# Tuning a Helical Minibinder Against a UTRA Domain-Containing Protein

The target is a UTRA domain-containing protein from Geodermatophilaceae, and the sequence shown may be only one domain of it.

Target sequence: MEIEYLDRGARDAATPPGVRPPDWSHAEVSRLRLVVQCIRAGRIPSDVLSLRSLRLRTDPDDPGRVRTELSYDRTLTLAFKADSSPITAMLDIAPTRTDSGR

Starting binder sequence: MSLEDAELYFATGGLLFAKNPRLFEAYKEELIRALRENKDEIPEIMKEGLKQFKELAKEDGIDPEEMAKKFKEVMKEEIEKILKQ

Structure prediction before any mutation:
């Protein structure tokens, strides 16, 4: 699938030459790149969503999005543009919520 | 690319090999490129990449040791081709 990056730091870290943003940890970048590599290999959203080790879960605030924590501080979110060919994943970064049960 | 990135490509390849062989075949060219760019570190890439793969495999309910062995055997042919170049 194609990826539309809504976060510049994520785009820079995930696209060649691969620049780590100064405020991101190595662990955050490695986790981002794992998810991105799986999205690029996938043709449809279920190809990625079925990979349990990615820990993609429905966003409780937006049922049209899925999310996975990169760290205590940062969360990766995905929304899929099903009307595009190839399907495009919209990738964004948000602060990790500490108060929610989901 | 960095050594750490090549290790991640190897671990991701293992996850796709185990969960969806069709996606692994599409991904394999990126993994081969990463190994080719890091020929001298292939033993370390495999060692660390398989270690990372085993952790991912546990989360996906896959036998980490059996699947790591199968993935290593599949990649052995591709690695031999790279080393001949």
């Amino acid at each position: 699938m194609e990826i539309e990056y809504l976060d510049r730091g994520a785009r820079d870290a995930a696209t060649p030459p691969g620049v780590r943003p100064p405020d991101w940890s190595h662990a955050e970048v490695s986790r981002l790149r794992l998810v991105v590599q799986c999205i690029r290999a996938g043709r449809i959203p279920s190809d990625v969503l079925s990979l349990r080790s990615l820990r993609l879960r429905t966003d409780p605030d937006d049922p049209g999005r899925v999310r996975t924590e990169l760290s205590y501080d940062r969360t990766l979110t995905l929304a899929f543009k099903a009307d595009s060919s190839p399907i495009t994943a919209m990738l964004d970064i948000a602060p990790t919520r500490t108060d929610s049960g989901r | 690319m960095s050594l750490e990135d090549a290790e991640l490509y190897f671990a991701t390849g293992g996850l796709l090999f185990a969960k969806n062989p069709r996606l692994f075949e599409a991904y394999k060219e990126e993994l081969i490129r990463a190994l080719r760019e890091n020929k001298d570190e292939i033993p370390e890439i495999m060692k660390e990449g398989l270690k990372q793969f085993k952790e991912l495999a546990k989360e996906d309910g896959i036998d980490p040791e059996e699947m790591a062995k199968k993935f290593k055997e599949v990649m052995k042919e591709e690695i031999e081709k790279i080393l001949k170049q």

Every structure and every outcome described here is computed; no experiment has yet tested any of them.

## Round 1: L56A and D60N

Both edits fall on the binder's helix 3. L56 packs against the target's L34 and S53. Nearby, D60 lies against R52 and S53, hydrogen-bonding to the backbone of both and to the S53 side chain. The edits shorten the first residue and remove the charge of the second.

Provided L56A and D60N are present, the binder's hold on the target is predicted to loosen greatly. The best design so far remains the starting design. The model no longer places either new residue dependably. Lost greasy surface and lost negative charge are both plausible causes, but the pair can't be separated here.

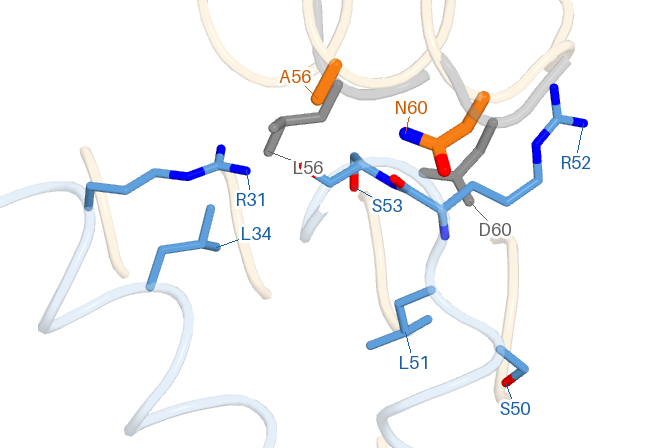
Binder edits L56A and D60N near target residues L34, R52 and S53, with old side chains gray, new ones orange and the target's residues blue. Here and below, any dashes link polar atoms that lie close in one sampled model; the text counts only contacts that most of the models share.

## Round 2: E4A and E59Y

E4, on helix 1, only grazes the target's H26. E59, on helix 3, packs on S53 and forms a salt bridge with the target's R55. The edits leave a small methyl group at 4 and a large aromatic ring at 59.

Against the target, the E4A and E59Y form is predicted to perform worse than the best design so far, which stays unchanged. A4 has no lasting contact with the target, while Y59 packs on both S53 and R55. The ring keeps contact but can't replace the charge pairing, which may be part of the cost; E4A could also contribute.

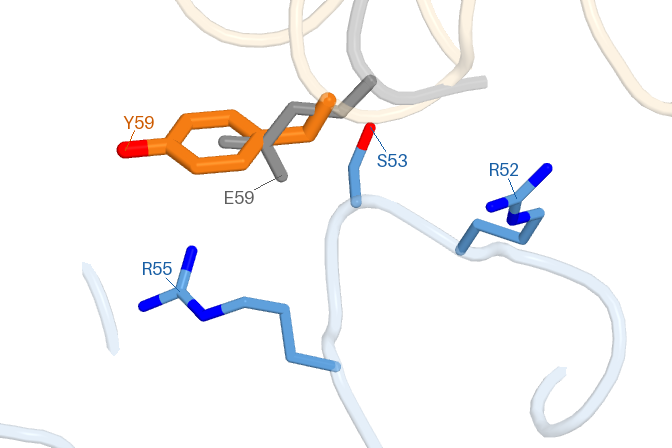
Binder edit E59Y beside target residues R52, S53 and R55.

## Round 3: E59Q

This edit returns to E59 alone, with its packing on S53 and its salt bridge to R55. Glutamine has nearly the same size and shape as glutamate but no charge.

Relative to the best design so far, E59Q seems to disfavor complex formation with the target, according to the model. The best design is still the starting one. Q59 keeps the packing on S53 and loses the salt bridge. With size nearly constant, the missing charge is the likeliest reason in this design.

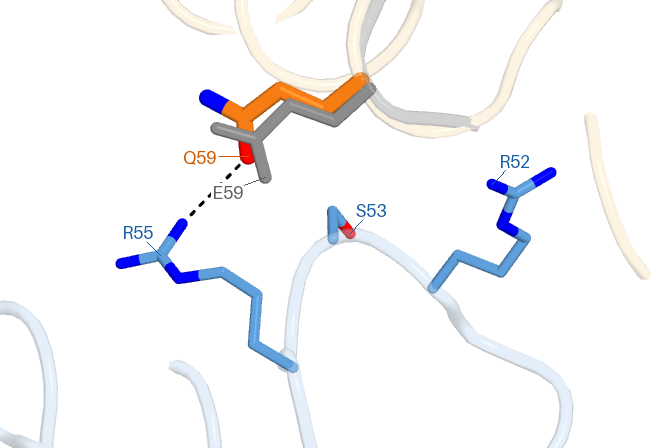
Binder edit E59Q beside target residues R52, S53 and R55.

## Round 4: L8M and L16Y

Both positions are on helix 1. L8 packs on the target's S30, R33 and L34, while L16 makes only light contact with C38, A41 and L51. One edit swaps in a more flexible greasy chain, the other a bulkier ring with a hydroxyl.

Provided L8M and L16Y are present, the binder's hold on the target is predicted to loosen greatly, and the best design so far doesn't change. Neither new residue gets a reliable position in the model. The tyrosine may be too large for its surroundings, but L8M could equally be responsible.

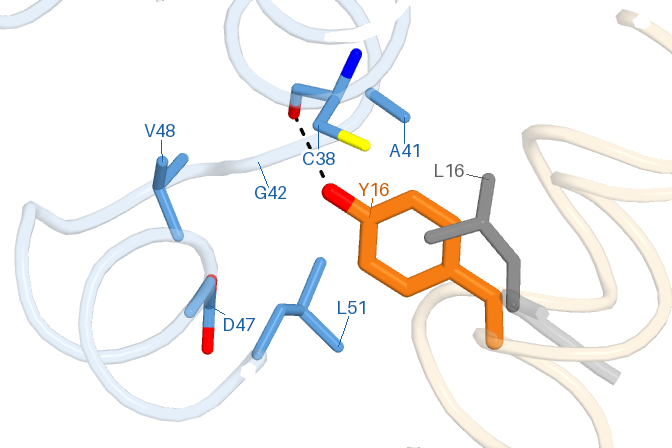
Binder edit L16Y near target residues C38, A41 and L51.

## Round 5: D60I

D60 is edited again, this time alone. Its hydrogen bonds to R52 and S53 are at stake, because isoleucine brings a greasy, uncharged side chain that can't form them.

Against the target, the D60I form is predicted to perform far worse than the best design so far, which is kept. The model finds no trustworthy arrangement for I60. Losing both charge and hydrogen bonding beside R52 and S53 probably explains the drop.

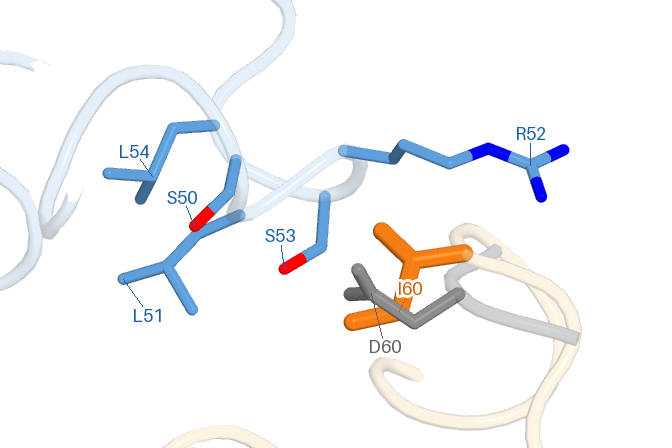
Binder edit D60I, laid onto the earlier design's pose, near target residues L51, R52 and S53.

## Round 6: L15I and Y27K

L15, on helix 1, lightly touches the target's C38 and S53. Y27, on helix 2, packs on Q37 and A41 and hydrogen-bonds to Q37. The edits reshape a greasy side chain at 15 and replace an aromatic ring with a positive charge at 27.

Relative to the best design so far, L15I and Y27K seem to strongly disfavor complex formation with the target, on the model's evidence. Neither edit is carried forward, and no new contacts can be read with confidence. Lysine lacks the tyrosine's ring, a possible cause, though the edits' separate effects remain unknown.

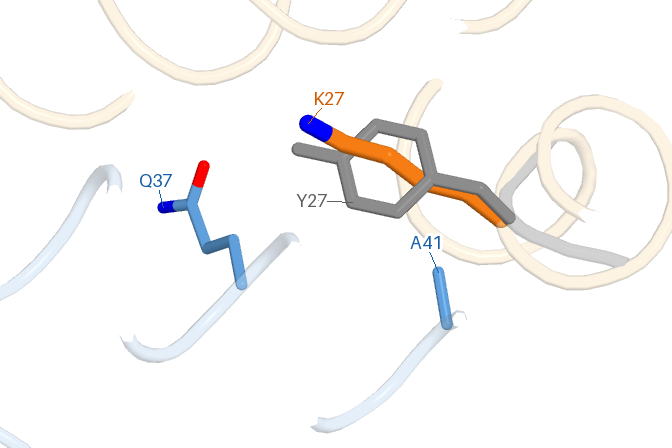
Binder edit Y27K, laid onto the earlier design's pose, near target residues Q37 and A41.

## Round 7: L15N

Here L15 changes alone. Its contact with the target's C38 and S53 is slight, and asparagine replaces its greasy side chain with a polar one.

Provided L15N is present, the binder's hold on the target is predicted to loosen greatly. The best design so far stands. N15 has no dependable placement. So large a loss from so slight a contact suggests that L15 may matter more inside the binder, where a polar group would be poorly suited, but the contacts themselves don't show this.

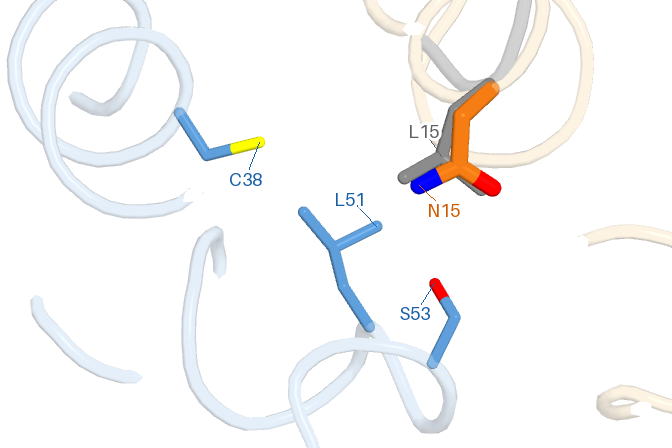
Binder edit L15N, laid onto the earlier design's pose, near target residues C38, L51 and S53.

## Round 8: R22Q

R22 sits on helix 2 and forms a salt bridge with the target's D47. Glutamine is polar but uncharged, so it can't keep that pairing.

Against the target, the R22Q form is predicted to perform on a par with the best design so far, which is retained. Q22 has no lasting contact with the target. The salt bridge therefore appears to add little here, perhaps because a charge pair at a watery surface often gains little overall.

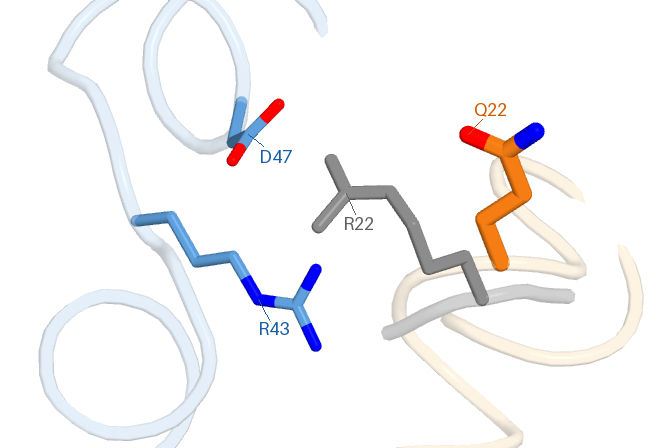
Binder edit R22Q near target residues R43 and D47.

## Round 9: E4D and L16F

E4 again grazes the target's H26, and L16 lightly touches C38, A41 and L51. The edits shorten the acid at 4 and put an aromatic ring at 16.

Relative to the best design so far, E4D and L16F seem to disfavor complex formation with the target, in the model's estimate, so neither is kept. Yet F16 packs more fully on C38, A41 and L51, and the binder's L15 now packs on L51. D4 loses touch with H26. The added contacts don't explain the poorer result.

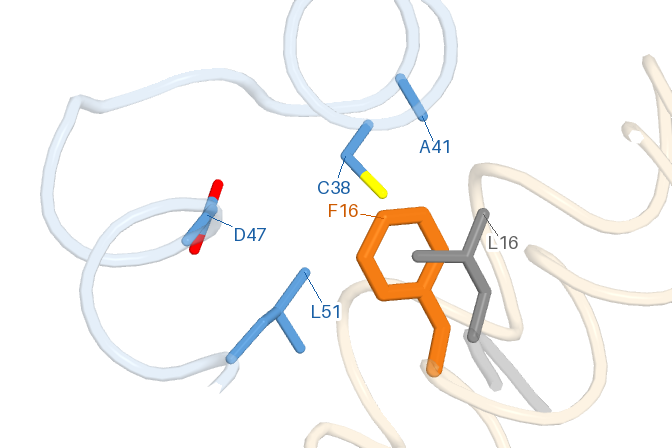
Binder edit L16F near target residues C38, A41 and L51.

## Round 10: L56V

L56, packed on the target's L34 and S53, is now edited without a partner. Valine is also greasy, but shorter.

Provided L56V is present, the binder's hold on the target is predicted to loosen greatly, and the best design so far is still the starting one. The model gives V56 no settled position. Greasiness alone seems insufficient; the likely problem is the lost length.

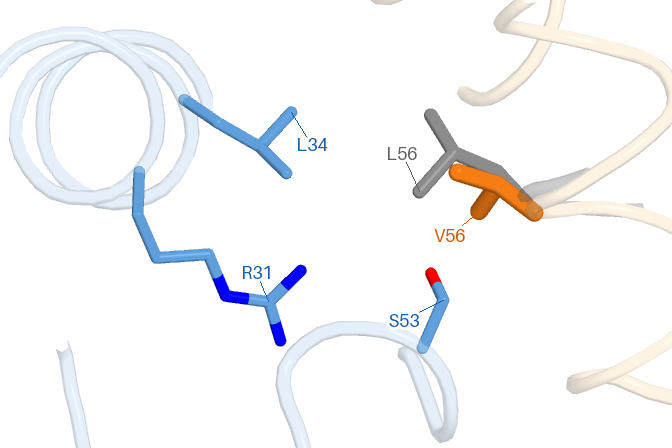
Binder edit L56V, laid onto the earlier design's pose, near target residues R31, L34 and S53.

## Round 11: L23M

L23, on helix 2, packs on the target's G42 and D47. Methionine is similarly greasy, with a longer, more flexible chain.

Against the target, the L23M form is predicted to perform far better than the best design so far and takes its place. M23 keeps G42 and D47 and adds packing on C38 and A41. Elsewhere, the binder's E4 gains a hydrogen bond to H26. The longer side chain's wider reach is a likely reason for the gain.

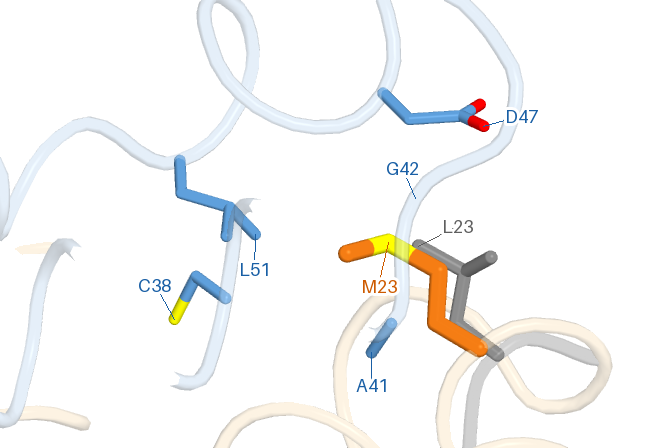
Binder edit L23M near target residues C38, A41, G42 and D47.

## Round 12: L8E and L56S

These edits are made on the design carrying L23M. L8 packs on the target's S30 and R33, and L56 on L34 and S53. Glutamate brings a charge to one position; serine brings a small polar group to the other.

Relative to the best design so far, L8E and L56S seem to strongly disfavor complex formation with the target, by the model's reckoning. The L23M design stays in front. Neither new residue can be placed reliably. Both edits give up greasy surface, a probable cause, but their shares can't be divided.

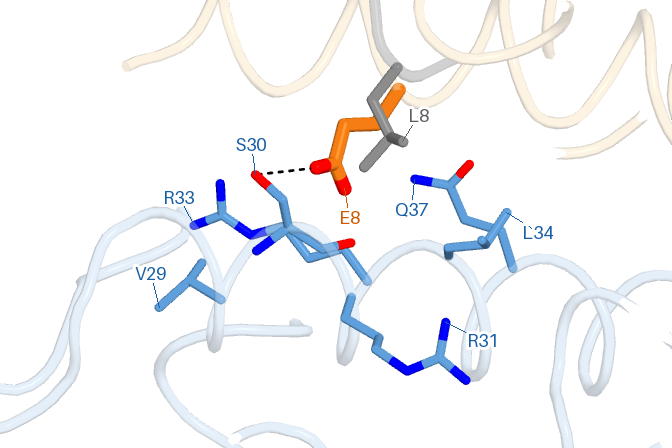
Binder edit L8E near target residues S30, R33 and L34.

## Round 13: D60E and E66K

D60 still hydrogen-bonds to the target's R52 and S53. E66, on helix 4, has no lasting contact with the target. The first edit lengthens an acid by one carbon; the second reverses a charge.

Provided D60E and E66K are present, the binder's hold on the target is predicted to tighten, and both edits join L23M in the best design so far. E60 keeps the hydrogen bonds to R52 and S53 and adds packing on L51, while K66 still touches nothing on the target. The longer acid's extra reach may help, but E66K hasn't been tested apart from it.

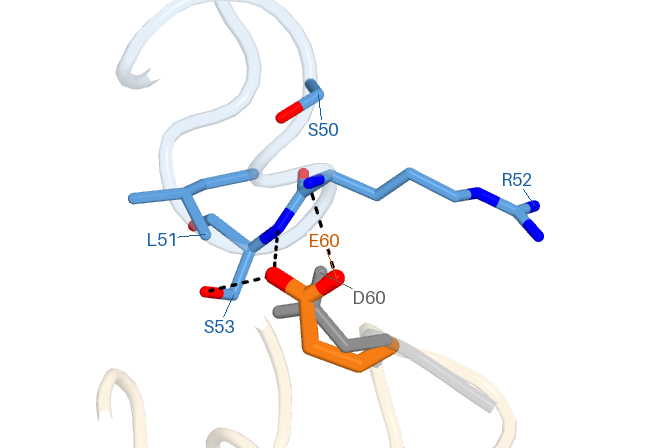
Binder edit D60E near target residues L51, R52 and S53.

## Round 14: E59Q

An earlier edit is repeated in the new design, where E59 again packs on S53 and pairs with the target's R55.

Against the target, the E59Q form is predicted to perform far worse than the best design so far, which is unchanged. This time the model can't place Q59 with confidence. Loss of the negative charge beside R55 is again a reasonable suspect, though the contacts don't explain why the penalty is larger here.

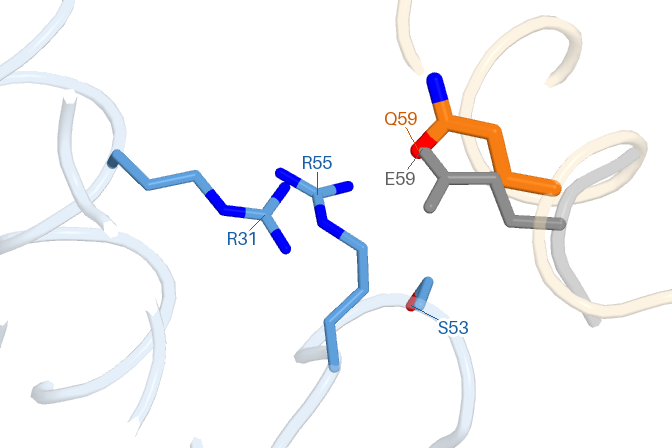
Binder edit E59Q, laid onto the earlier design's pose, near target residues S53 and R55.

## Round 15: D5Y

D5, near the start of helix 1, forms a salt bridge with the target's R33. Tyrosine trades that charge for a broad aromatic ring with a hydroxyl.

Relative to the best design so far, D5Y seems to favor complex formation with the target, the model suggests, and it is carried forward with L23M, D60E and E66K. Y5 hydrogen-bonds to the backbone of A14 and packs on P16, P17, G18 and R33. The binder's M1 now packs on P17, L8 on L34, and Y9 hydrogen-bonds to R40. A ring suits a proline-rich surface, which probably outweighs the lost salt bridge.

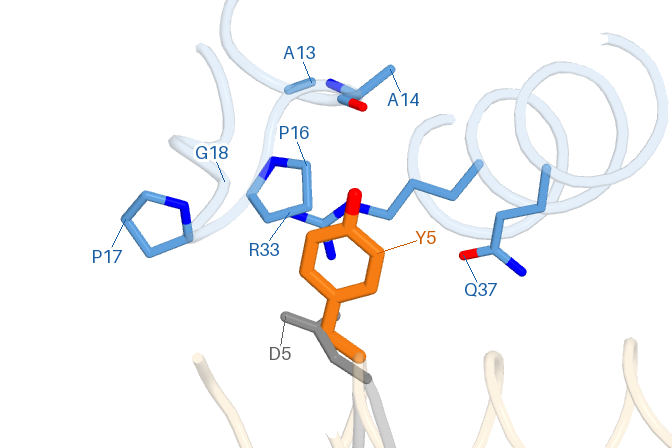
Binder edit D5Y near target residues A14, P16, P17, G18 and R33.

## Round 16: E59M

E59 retains its packing on S53 and its salt bridge with the target's R55. Methionine is of similar length, but greasy and uncharged.

Provided E59M is present, the binder's hold on the target is predicted to stay about the same, so the best design so far is kept. M59 packs on S53 without the salt bridge, and the binder's M1 gains packing on P16. Charge at 59 therefore can't be essential in every version of the design; the new M1 contact may compensate.

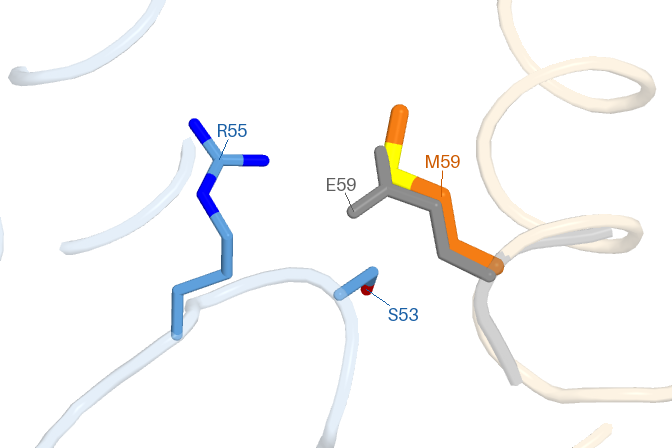
Binder edit E59M near target residues S53 and R55.

## Round 17: L8F

L8 packs on the target's S30, R33 and L34. Phenylalanine stays greasy but is bulkier and rigid.

Against the target, the L8F form is predicted to perform far worse than the best design so far, which doesn't change. F8 packs only on S30. The binder also loses M1's packing on P17 and Y9's hydrogen bond to R40. The ring is probably too bulky for this spot and disturbs its neighbors.

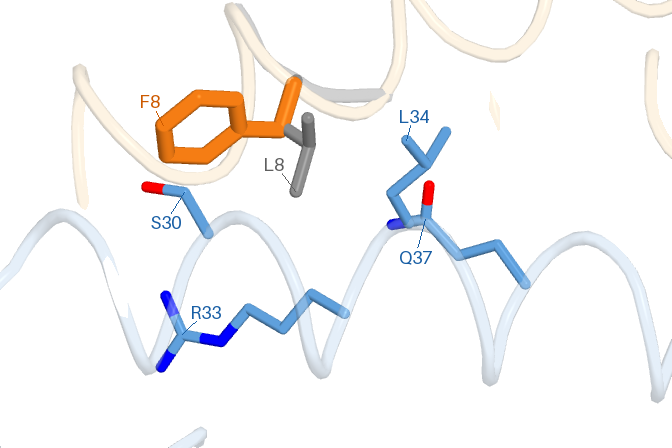
Binder edit L8F near target residues S30, R33 and L34.

## Round 18: E59S

At E59, which packs on S53 and pairs with the target's R55, serine now offers a short, uncharged side chain.

Relative to the best design so far, E59S seems to leave complex formation with the target unaffected, as far as the model can tell, and it isn't carried forward. S59 still packs on S53 but loses the salt bridge, while the backbone of the binder's L56 gains a hydrogen bond to S53. That new bond may offset the loss.

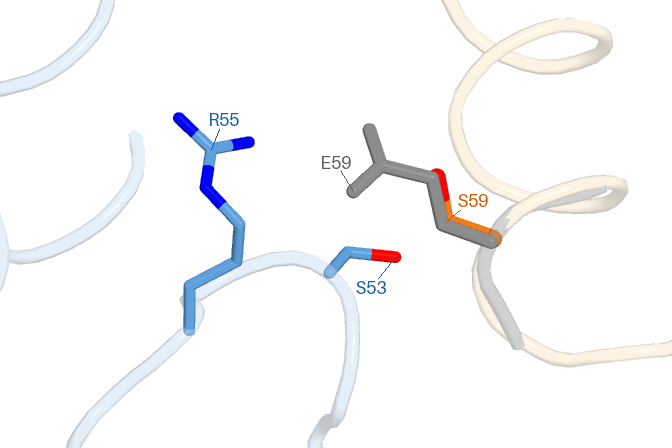
Binder edit E59S near target residues S53 and R55.

## Round 19: Y9M

Y9, on helix 1, packs on the target's Q37 and hydrogen-bonds to R40. Methionine is greasy and flexible, with neither ring nor hydroxyl.

Provided Y9M is present, the binder's hold on the target is predicted to remain about the same, and the best design so far stays in place. M9 only brushes Q37 and loses the bond to R40. The binder's Y27 also loses its hydrogen bond to Q37 and its packing on A41. The contacts don't explain why so many losses cost so little.

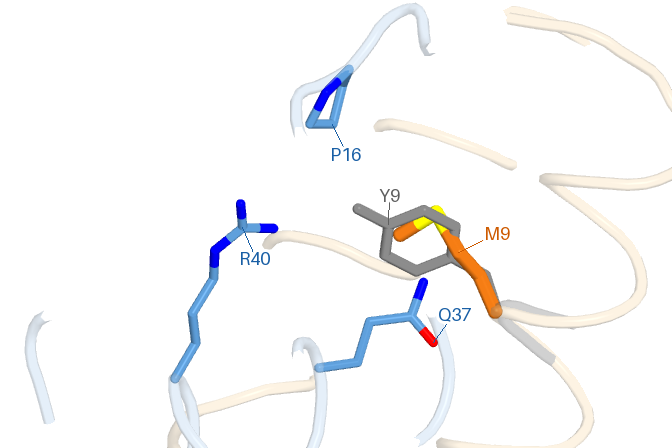
Binder edit Y9M near target residues Q37 and R40.

## The Final Design

The overall best design combines D5Y, L23M, D60E and E66K. It is predicted to bind far better than the starting design, and the model is confident in its interface.

Final binder sequence: MSLEYAELYFATGGLLFAKNPRMFEAYKEELIRALRENKDEIPEIMKEGLKQFKELAKEEGIDPEKMAKKFKEVMKEEIEKILKQ

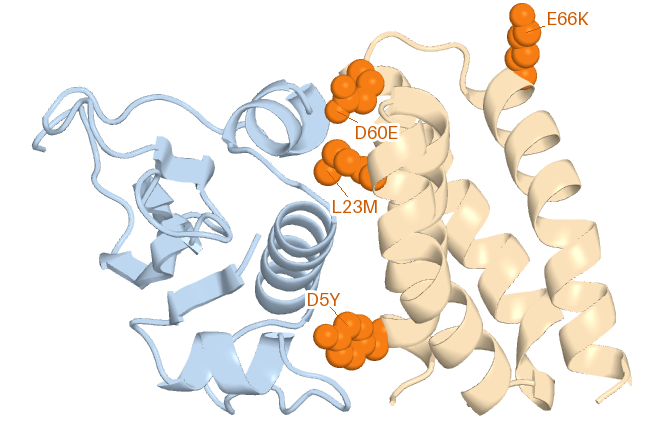
The whole final complex, with the target pale blue, the binder pale orange, and the side chains that differ from the start shown as orange spheres.

## What This Target Wants from a Binder

The predictions favor leucine at binder positions 8 and 56, where it packs around the target's S30, R33, L34 and S53. Valine at 56 and phenylalanine at 8 each fail alone in the model, so size matters as well as greasiness. Position 15 also favors a greasy residue over asparagine, despite its slight contact with the target.

At position 23, a long, flexible methionine reaches C38, A41, G42 and D47. At position 5, a tyrosine suits the proline-rich loop around P16 and P17. Position 60 calls for an acid that can hydrogen-bond to R52 and S53: isoleucine there is strongly disfavored, and glutamate looks preferable to aspartate, although its gain came together with E66K.

Other positions need more cautious advice. Glutamine at 59 is disfavored in two designs, yet methionine and serine are tolerated once Y5 is present, so the salt bridge to R55 is helpful at most in some settings. R22Q and Y9M are also predicted to be tolerated. Aromatic residues at 16 and lysine at 27 appear only in poorer combinations, which is reason for care but not proof against them.

Overall, the predictions favor well-sized greasy side chains at the center, an aromatic ring against the prolines and an acid beside R52. They advise against trimming L56, enlarging L8, or judging an edit by its number of contacts alone.